The target, a YqcC-like domain-containing protein from Paraglaciecola: MIMTRSHKEVEILILKLEQSLREAMLWSSFAPSVEALQSKLPFALDTMLFEQWLQFVFIPKMTEIVNTQGILPQNMHLLPMAEQCFGAADNQSAHMQVIKQIDLIFAIS

The starting design, a 75-residue minibinder: QEDESIFWELGFANDPTMMKLMKEMAALLKELRKILKNGDMDPETKKKIEKLKKEIKEVKEKLEKRMEELKKLLQ

Predicted complex (target, then binder):
């Protein structure tokens, strides 16, 4: 029997992610433009910061999946981009630890 | 389209070429943003900005090309 992630576990981690970004002063008051949200690149790399992608794309979409009991993504690989964008100095930060936890629970395919 | 989940970009992160290009682009954009934040627009700084914009455009084109290659392999 393979253990899978649950919507409740994902909900807890998404809330922790928001809290950790707020505490790190990475939570923005300004949403990206409609054009920026239509980026065709992974993580909207060309139009917004990684923390903005987390705040305005990742968290809302995951929250919707949780609220509707929808199908969770099969792949999750946030950590390499988080390490690149936040830098090594943040490795022990709360938001980096939460991102590691998110990648871990989705490692079961 | 199930293989195109709402986070289709997460699947591309497993490709080593895509990951290298994404990291390169992130680094160039971080450097550009730092220069623009510090904001003196003397001629030397303007040359550096234009060089970075050109490099970013080149990496973006490589990313887009690799994304199209990977989409074809998934068909």
């Amino acid at each position: 029997m393979i253990m899978t992630r649950s919507h409740k576990e994902v909900e807890i981690l998404i809330l922790k992610l928001e809290q950790s970004l707020r505490e790190a002063m990475l939570w923005s008051s300004f949403a990206p433009s409609v054009e920026a949200l239509q980026s065709k690149l992974p993580f909207a790399l060309d139009t917004m910061l990684f923390e903005q992608w987390l705040q305005f794309v990742f968290i809302p979409k995951m929250t919707e999946i949780v609220n509707t009991q929808g199908i969770l993504p099969q792949n999750m690989h946030l950590l390499p981009m988080a390490e690149q964008c936040f830098g090594a100095a943040d490795n022990q930060s709360a938001h980096m630890q939460v991102i590691k936890q998110i990648d871990l629970i989705f490692a079961i395919s | 389209q199930e293989d195109e989940s709402i986070f289709w970009e997460l699947g591309f992160a497993n490709d080593p070429t895509m990951m290298k290009l994404m990291k390169e682009m992130a680094a160039l954009l971080k450097e550009l943003r730092k220069i623009l934040k510090n904001g003196d627009m003397d001629p030397e700084t303007k040359k550096k900005i234009e060089k970075l914009k050109k490099e970013i455009k080149e990496v973006k084109e490589k990313l887009e090309k690799r994304m199209e290659e990977l989409k074809k392999l998934l068909q």

The binder laid three helices across a largely hydrophobic site. Helix 1 lay against target residues W53, F58, K61, M62 and I65 and the loop from P73 to H77. Helix 2 reached the target's P80 and Q84, and all three helices met the target loop running from K40 to L49, which presented L41, P42, F43, L45 and the acidic D46. Every structure and binding effect described here was predicted by computation rather than measured.

With I6V, F7W and R33A installed, the first candidate was predicted to be an inferior binder to the starting design. In helix 1, I6 had packed against target K61 and I65 and made a backbone hydrogen bond to K61; valine kept only the K61 packing. Tryptophan at position 7 held on to target M62 and P73 but traded F58 and K61 for I65. In helix 2, alanine could not reach target L49 as R33 had. Each position gave something up, so the loss could not be assigned to any one of them.

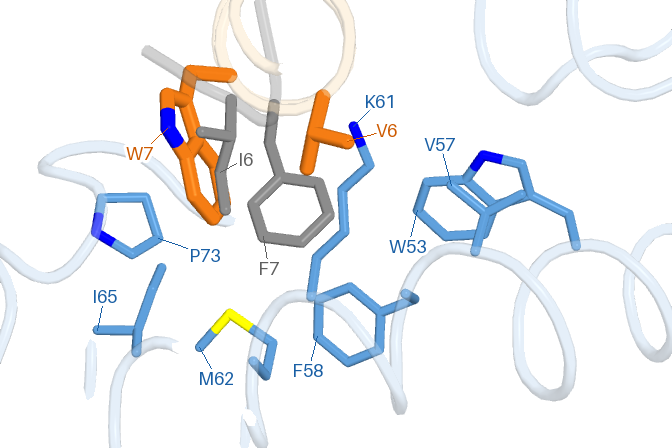
F7W and I6V beside target F58, K61, M62, I65 and P73, with old side chains in gray, new ones in orange and target residues in blue. Here and below, any dashes link polar atoms that lie close in one sampled model; the discussion ignores those that don't recur across predictions.

Following M67A, the modelled complex was less stable. The methionine had extended from helix 3 to target P42, and alanine made no lasting contact. Helix 2 picked up contacts with target L45, M81 and Q84, but these apparently did not make up for removing a long nonpolar side chain from beside the proline ring.

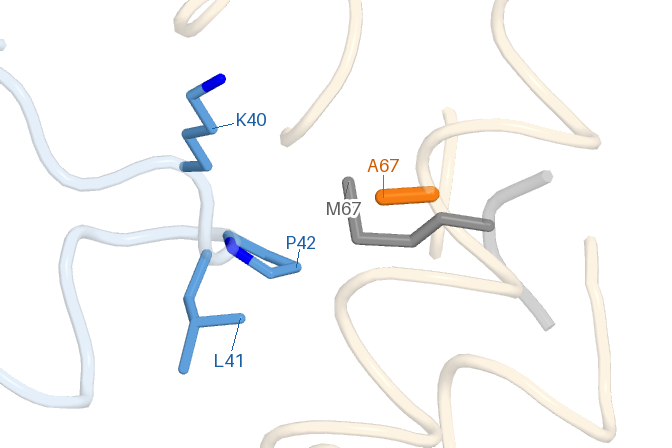
M67A beside target K40, L41 and P42.

For the variant with W8I, G11H and L29I, predicted binding was essentially unchanged. The binder's W8 had covered target K40, L41 and P42, whereas isoleucine only grazed K40. Histidine at position 11 found no steady partner, and position 29 stayed at the fringe of target L45 and D46. The tryptophan thus seemed to contribute less than its size suggested. The starting design remained the best so far.

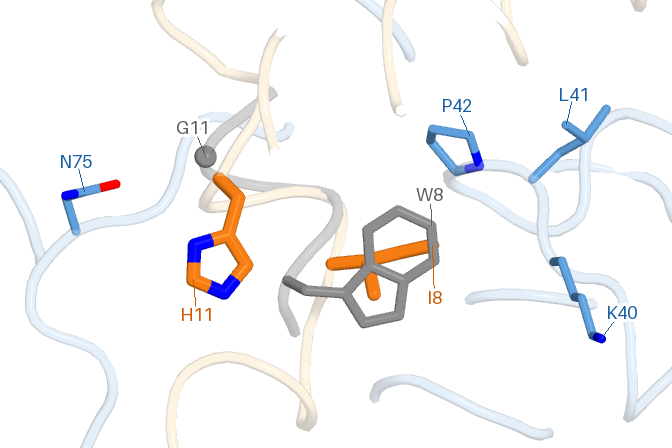
W8I and G11H with target K40, L41, P42 and N75.

With A26L, K60E and L63Y, the candidate ranked far below the best design so far in predicted binding. Leucine at position 26 settled against target M81 and C85, which alanine had only brushed. In helix 3, K60 had lain against target L41 and formed a salt bridge with D46, and glutamate put a negative charge beside that aspartate instead. Tyrosine at position 63 kept target L41 and added P42 and a hydrogen bond to the K40 backbone, while the binder's R33 and M67 lost their contacts. Charge repulsion was a plausible cause, though the larger side chains could also have contributed.

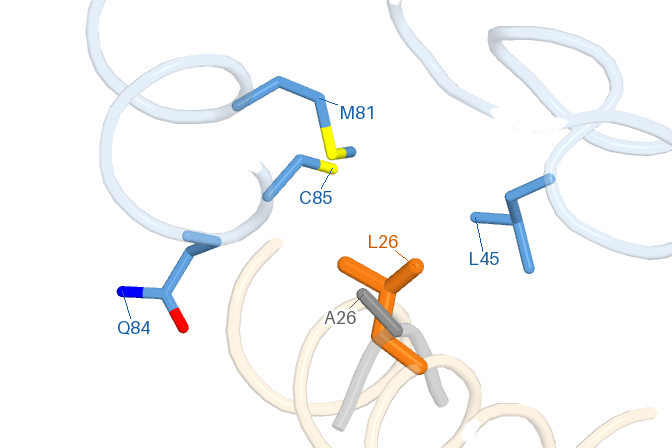
A26L among target L45, M81, Q84 and C85.

In the model, M22L appeared to leave the design better at binding the target. Leucine kept the methionine's contacts with target P42, F43 and L45 and added M81. Further along helix 2, M25, A26 and L29 all came to rest on target L45. Methionine had also reached M81 in earlier candidates that brought no gain, so the likelier explanation was that the branched, less flexible leucine seated the helix more snugly on the target loop. M22L was carried forward.

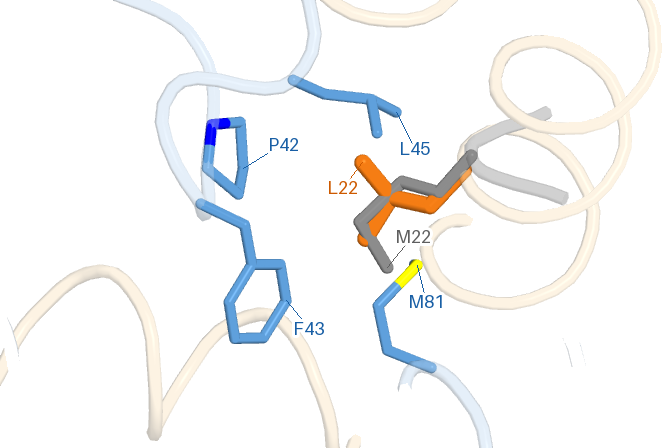
M22L among target P42, F43, L45 and M81.

With F12E installed on the M22L design, the candidate was computed to be an equivalent binder. The phenylalanine in helix 1 had rested on target P42, which glutamate scarcely reached. That a charge could replace the ring at no evident cost suggested a peripheral, partly solvated position. The substitution was not kept.

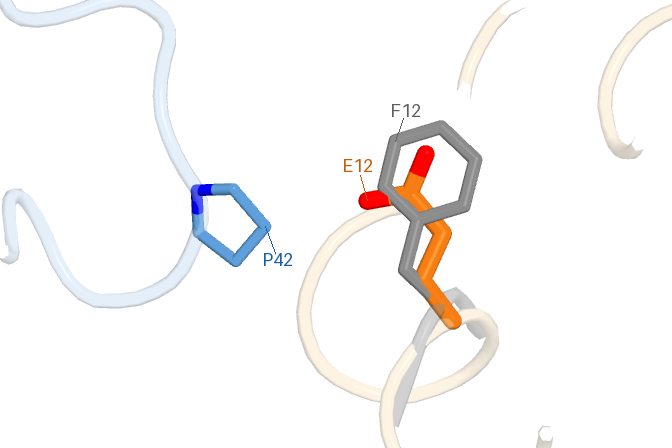
F12E beside target P42.

Following F7I, the predicted complex was about equally stable. In the best design so far, F7 lay against target I65, L72 and P73, and isoleucine retained only P73. The binder's D3 also came near the like charge of target E64. Neither change registered, which argued that position 7 did not need an aromatic ring, although F7 stayed.

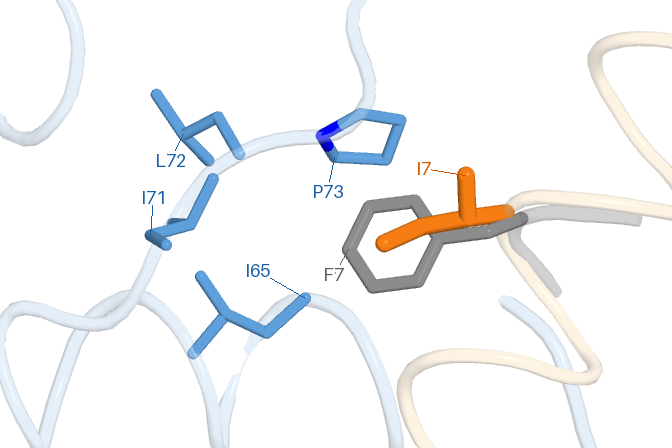
F7I with target I65, I71, L72 and P73.

For the variant carrying F12I, N14Q and M19V, binding was expected to persist much as before. Isoleucine still met target P42, and valine still met target P80. Glutamine at position 14 lost the asparagine's hydrogen bond to target N75 but lay against both N75 and H77, while the binder's M25 and A26 shed some packing on the target loop. These conservative exchanges were either individually minor or offset one another, and none was retained.

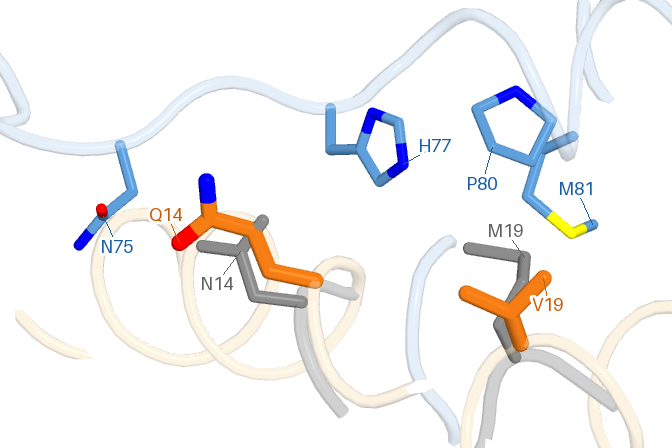
N14Q and M19V with target N75, H77, P80 and M81.

With L63F, predicted binding fell far below that of the best design so far. Leucine had packed from helix 3 onto target L41, and the phenyl ring went to P42 instead. The binder's F12 lost P42, and its M25 lost target L45 and D46, although L29 and R33 made new contacts with the same loop. An aromatic ring here probably crowded the binder's fit around that loop, a reading consistent with the earlier candidate containing L63Y.

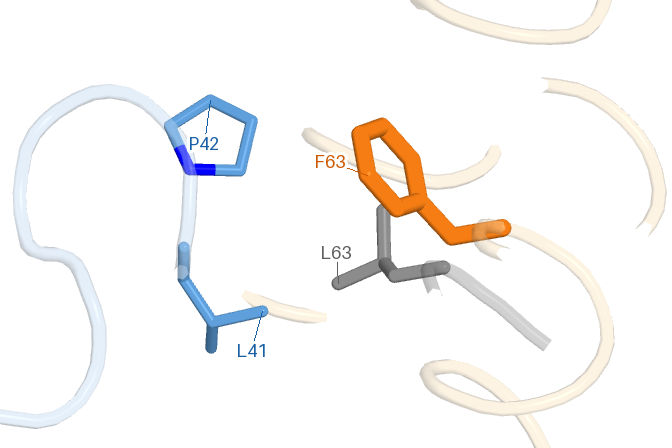
L63F beside target L41 and P42.

In the model, R33H left the design much worse at binding the target. Arginine had stretched from helix 2 to target L49, whereas the shorter histidine made no steady contact, and the binder's M25 also slipped off target D46. Arginine can pack with both its aliphatic stem and its flat guanidinium group, and that reach may have secured this end of the interface. Even so, the penalty was larger than the contacts alone would suggest.

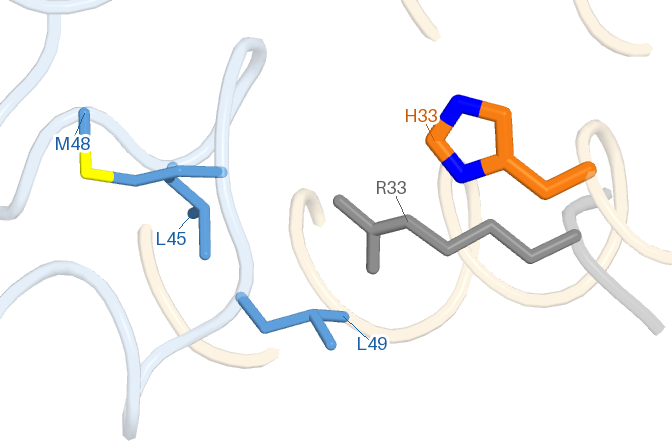
R33H with target L45, M48 and L49.

With S5L, R33K and M67L in place, the candidate was predicted to be a poorer binder. Leucine at loop position 5 gained a contact with target K61, but lysine only skimmed target L49, and leucine at position 67 left target P42 for a glancing contact with K40. The whole binder shifted, bringing its F7 from target P73 to P42 and its W8 onto target W53 and M76. The three effects could not be separated, but neither conservative replacement reproduced the contact of R33 or M67.

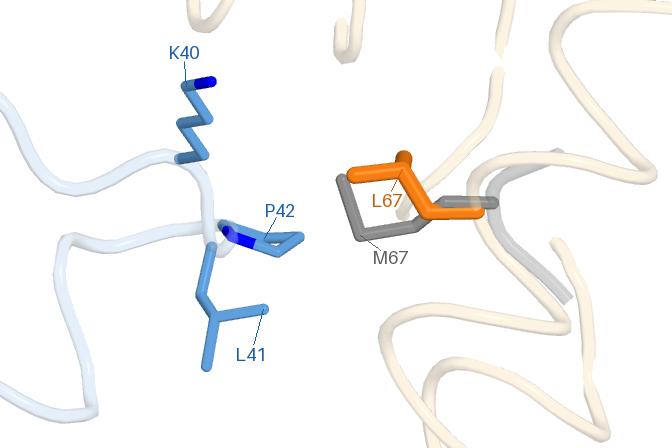
M67L beside target K40, L41 and P42.

Following E2P, the computed stability of the complex was about the same. Neither residue at this N-terminal loop position engaged the target, and the contact with target M81 simply passed from the binder's L22 to its M19. The backbone restriction of proline seemed harmless outside the helix, but the M22L design remained the best so far.

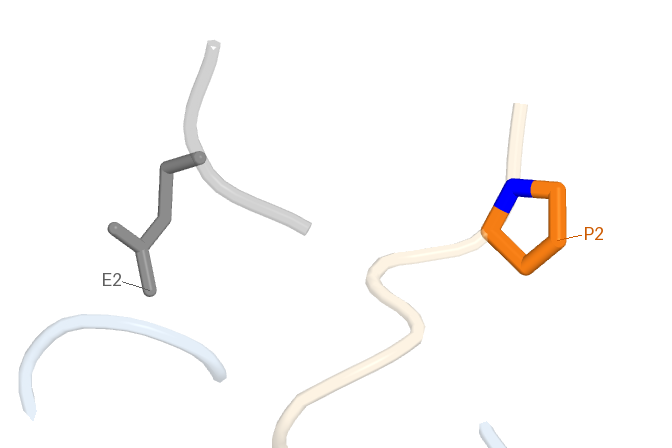
E2P, with the old binder laid onto the new pose and no target residue near enough to draw.

For the E9K variant, predicted binding improved. The glutamate in helix 1 had looked well placed, packing against target P42 and W53 and hydrogen bonding to W53 and the F43 backbone. Lysine went elsewhere, lying along target K40 and hydrogen bonding to the backbone of S39. Meanwhile the binder's I6 gained target V57 and its F7 regained K61 and M62, although L10 came off target P73 and F12 off P42. Removing a carboxylate from a fairly nonpolar spot may have saved a desolvation cost and let helix 1 settle differently. E9K joined M22L in the best design so far.

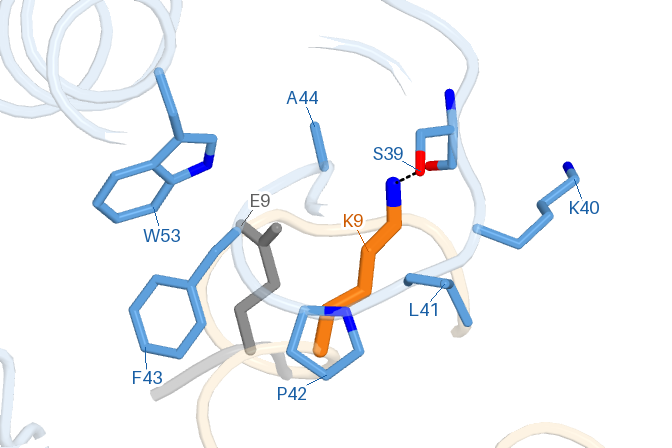
E9K with target S39, K40, P42, F43 and W53.

With G11Q, the candidate ranked alongside that new design in modelled binding. Neither glycine nor glutamine made a steady contact with the target. Glutamine generally suits a helix better than glycine does, but no benefit showed here, and the substitution was dropped.

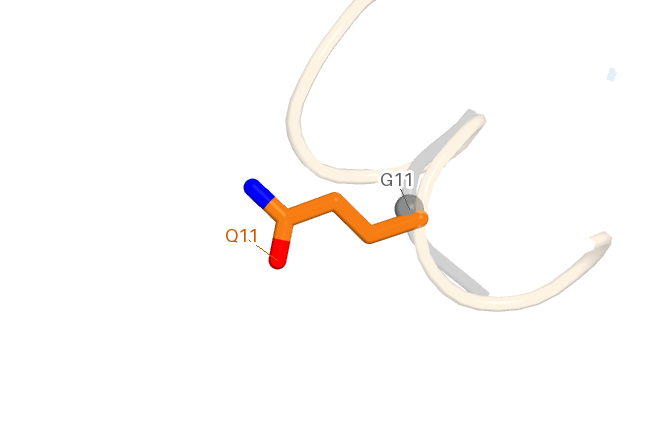
G11Q in helix 1, with no target residue near enough to draw.

In the model, I6F, F12L and K23L together appeared to make the design better at binding the target. Phenylalanine at position 6 kept target V57, F58 and K61 and extended to M62, while the binder's F7 withdrew from K61 and M62. Leucine at position 12 restored packing against target P42, and leucine at position 23 added target M81 to the lysine's P80 and Q84. The binder's K30 also gained a hydrogen bond to the Q84 backbone. Fuller hydrophobic coverage by both helices was a reasonable explanation, though no single substitution could be credited. All three were carried forward.

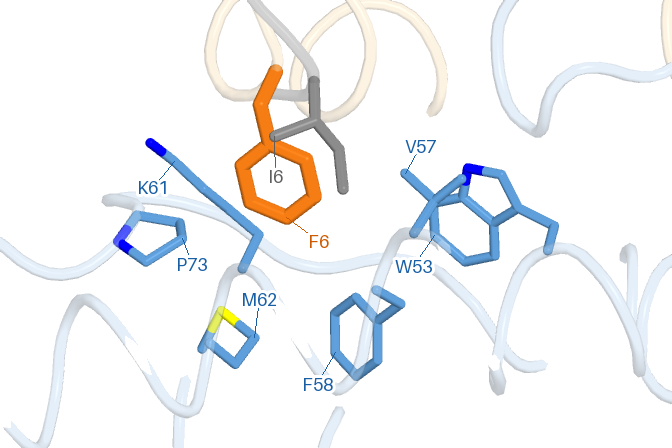
I6F among target W53, V57, F58, K61, M62 and P73.

With F7Q installed on that design, the candidate was predicted to be a comparable binder. Glutamine gave up the ring's contact with target I65, stayed against P73 and hydrogen bonded to the backbone of I71. As with isoleucine earlier, the ring proved dispensable in the model, but with nothing gained, F7 was retained.

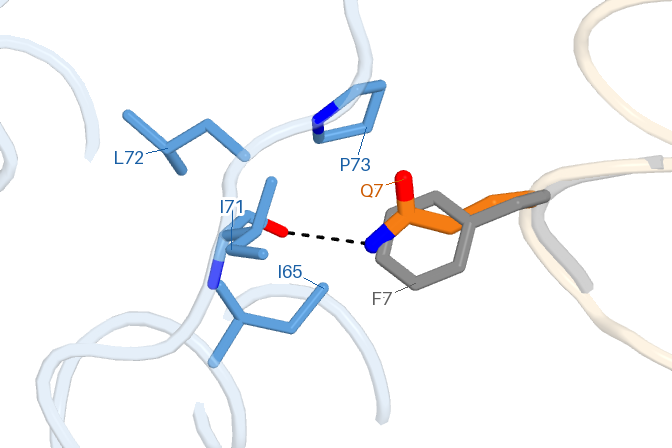
F7Q with target I65, I71, L72 and P73.

Following E2G, the modelled complex was about as stable as before. Glutamate had made no lasting contact, and glycine came only marginally within reach of target K61. Tolerance of both proline and glycine suggested that this loop position had little bearing on the interface. E2 stayed.

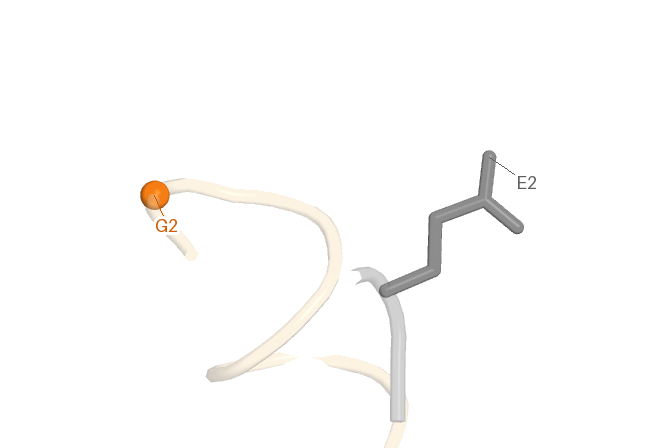
E2G, with the old binder superimposed on the new pose and no target residue near enough to draw.

For the D42S variant, predicted binding was essentially unchanged. This binder loop position had no steady contact with the target as either aspartate or serine, so its charge presumably mattered little there. The substitution was not adopted.

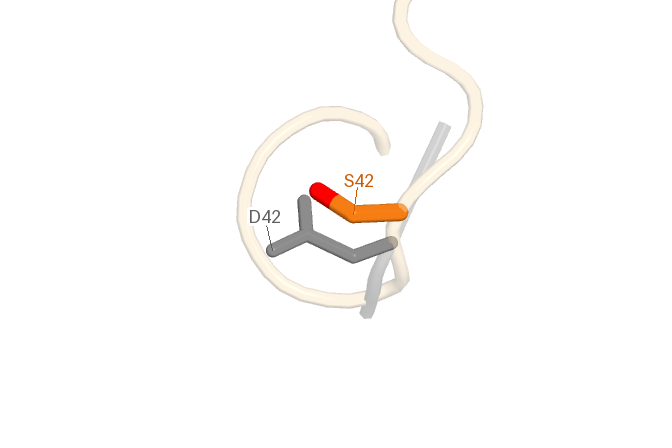
D42S in a binder loop, with no target residue near enough to draw.

The best design overall carried I6F, E9K, F12L, M22L and K23L. It ranked far above the starting design in predicted binding, and its interface was modelled with confidence.

Its sequence: QEDESFFWKLGLANDPTMMKLLLEMAALLKELRKILKNGDMDPETKKKIEKLKKEIKEVKEKLEKRMEELKKLLQ

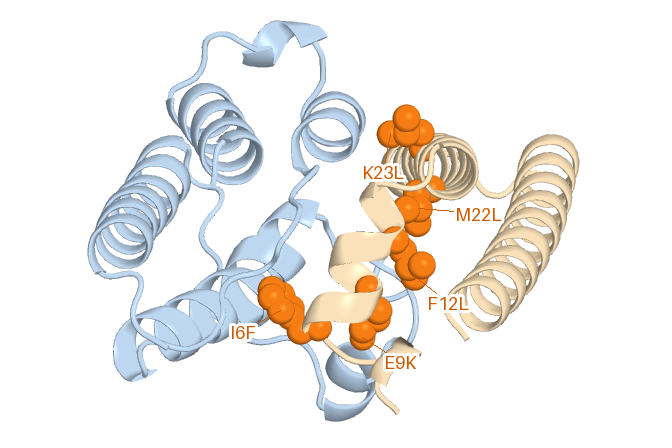
The final complex, with the target in pale blue, the binder in pale orange and the side chains that differ from the start as orange spheres.

Against this target, the predictions favored a broad hydrophobic face edged by long, positively charged side chains. At its center, leucine was preferred to methionine at binder position 22, against target P42, F43 and L45, with the binder's M18, M25 and L29 lining the same loop. Lysine was preferred to glutamate at position 9, where it reached target S39 and K40. Three more residues were favored as a group: phenylalanine at 6 on target V57, F58, K61 and M62, leucine at 12 on P42, and leucine at 23 on P80, M81 and Q84. The binder's L10, never varied, covered target W53, P73 and M76.

The predictions also favored keeping arginine at 33 against target L49 and, on less direct evidence, lysine at 60 opposite target D46. Leucine at 63 and methionine at 67 were best left alone, even though neither was among the steady contacts of the final complex. Binder positions 2, 11 and 42 were indifferent to the substitutions tried, and positions 7 and 12 tolerated smaller or polar residues. The changes to avoid were an aromatic ring at 63, a shorter side chain at 33 or 67, and probably a negative charge facing target D46.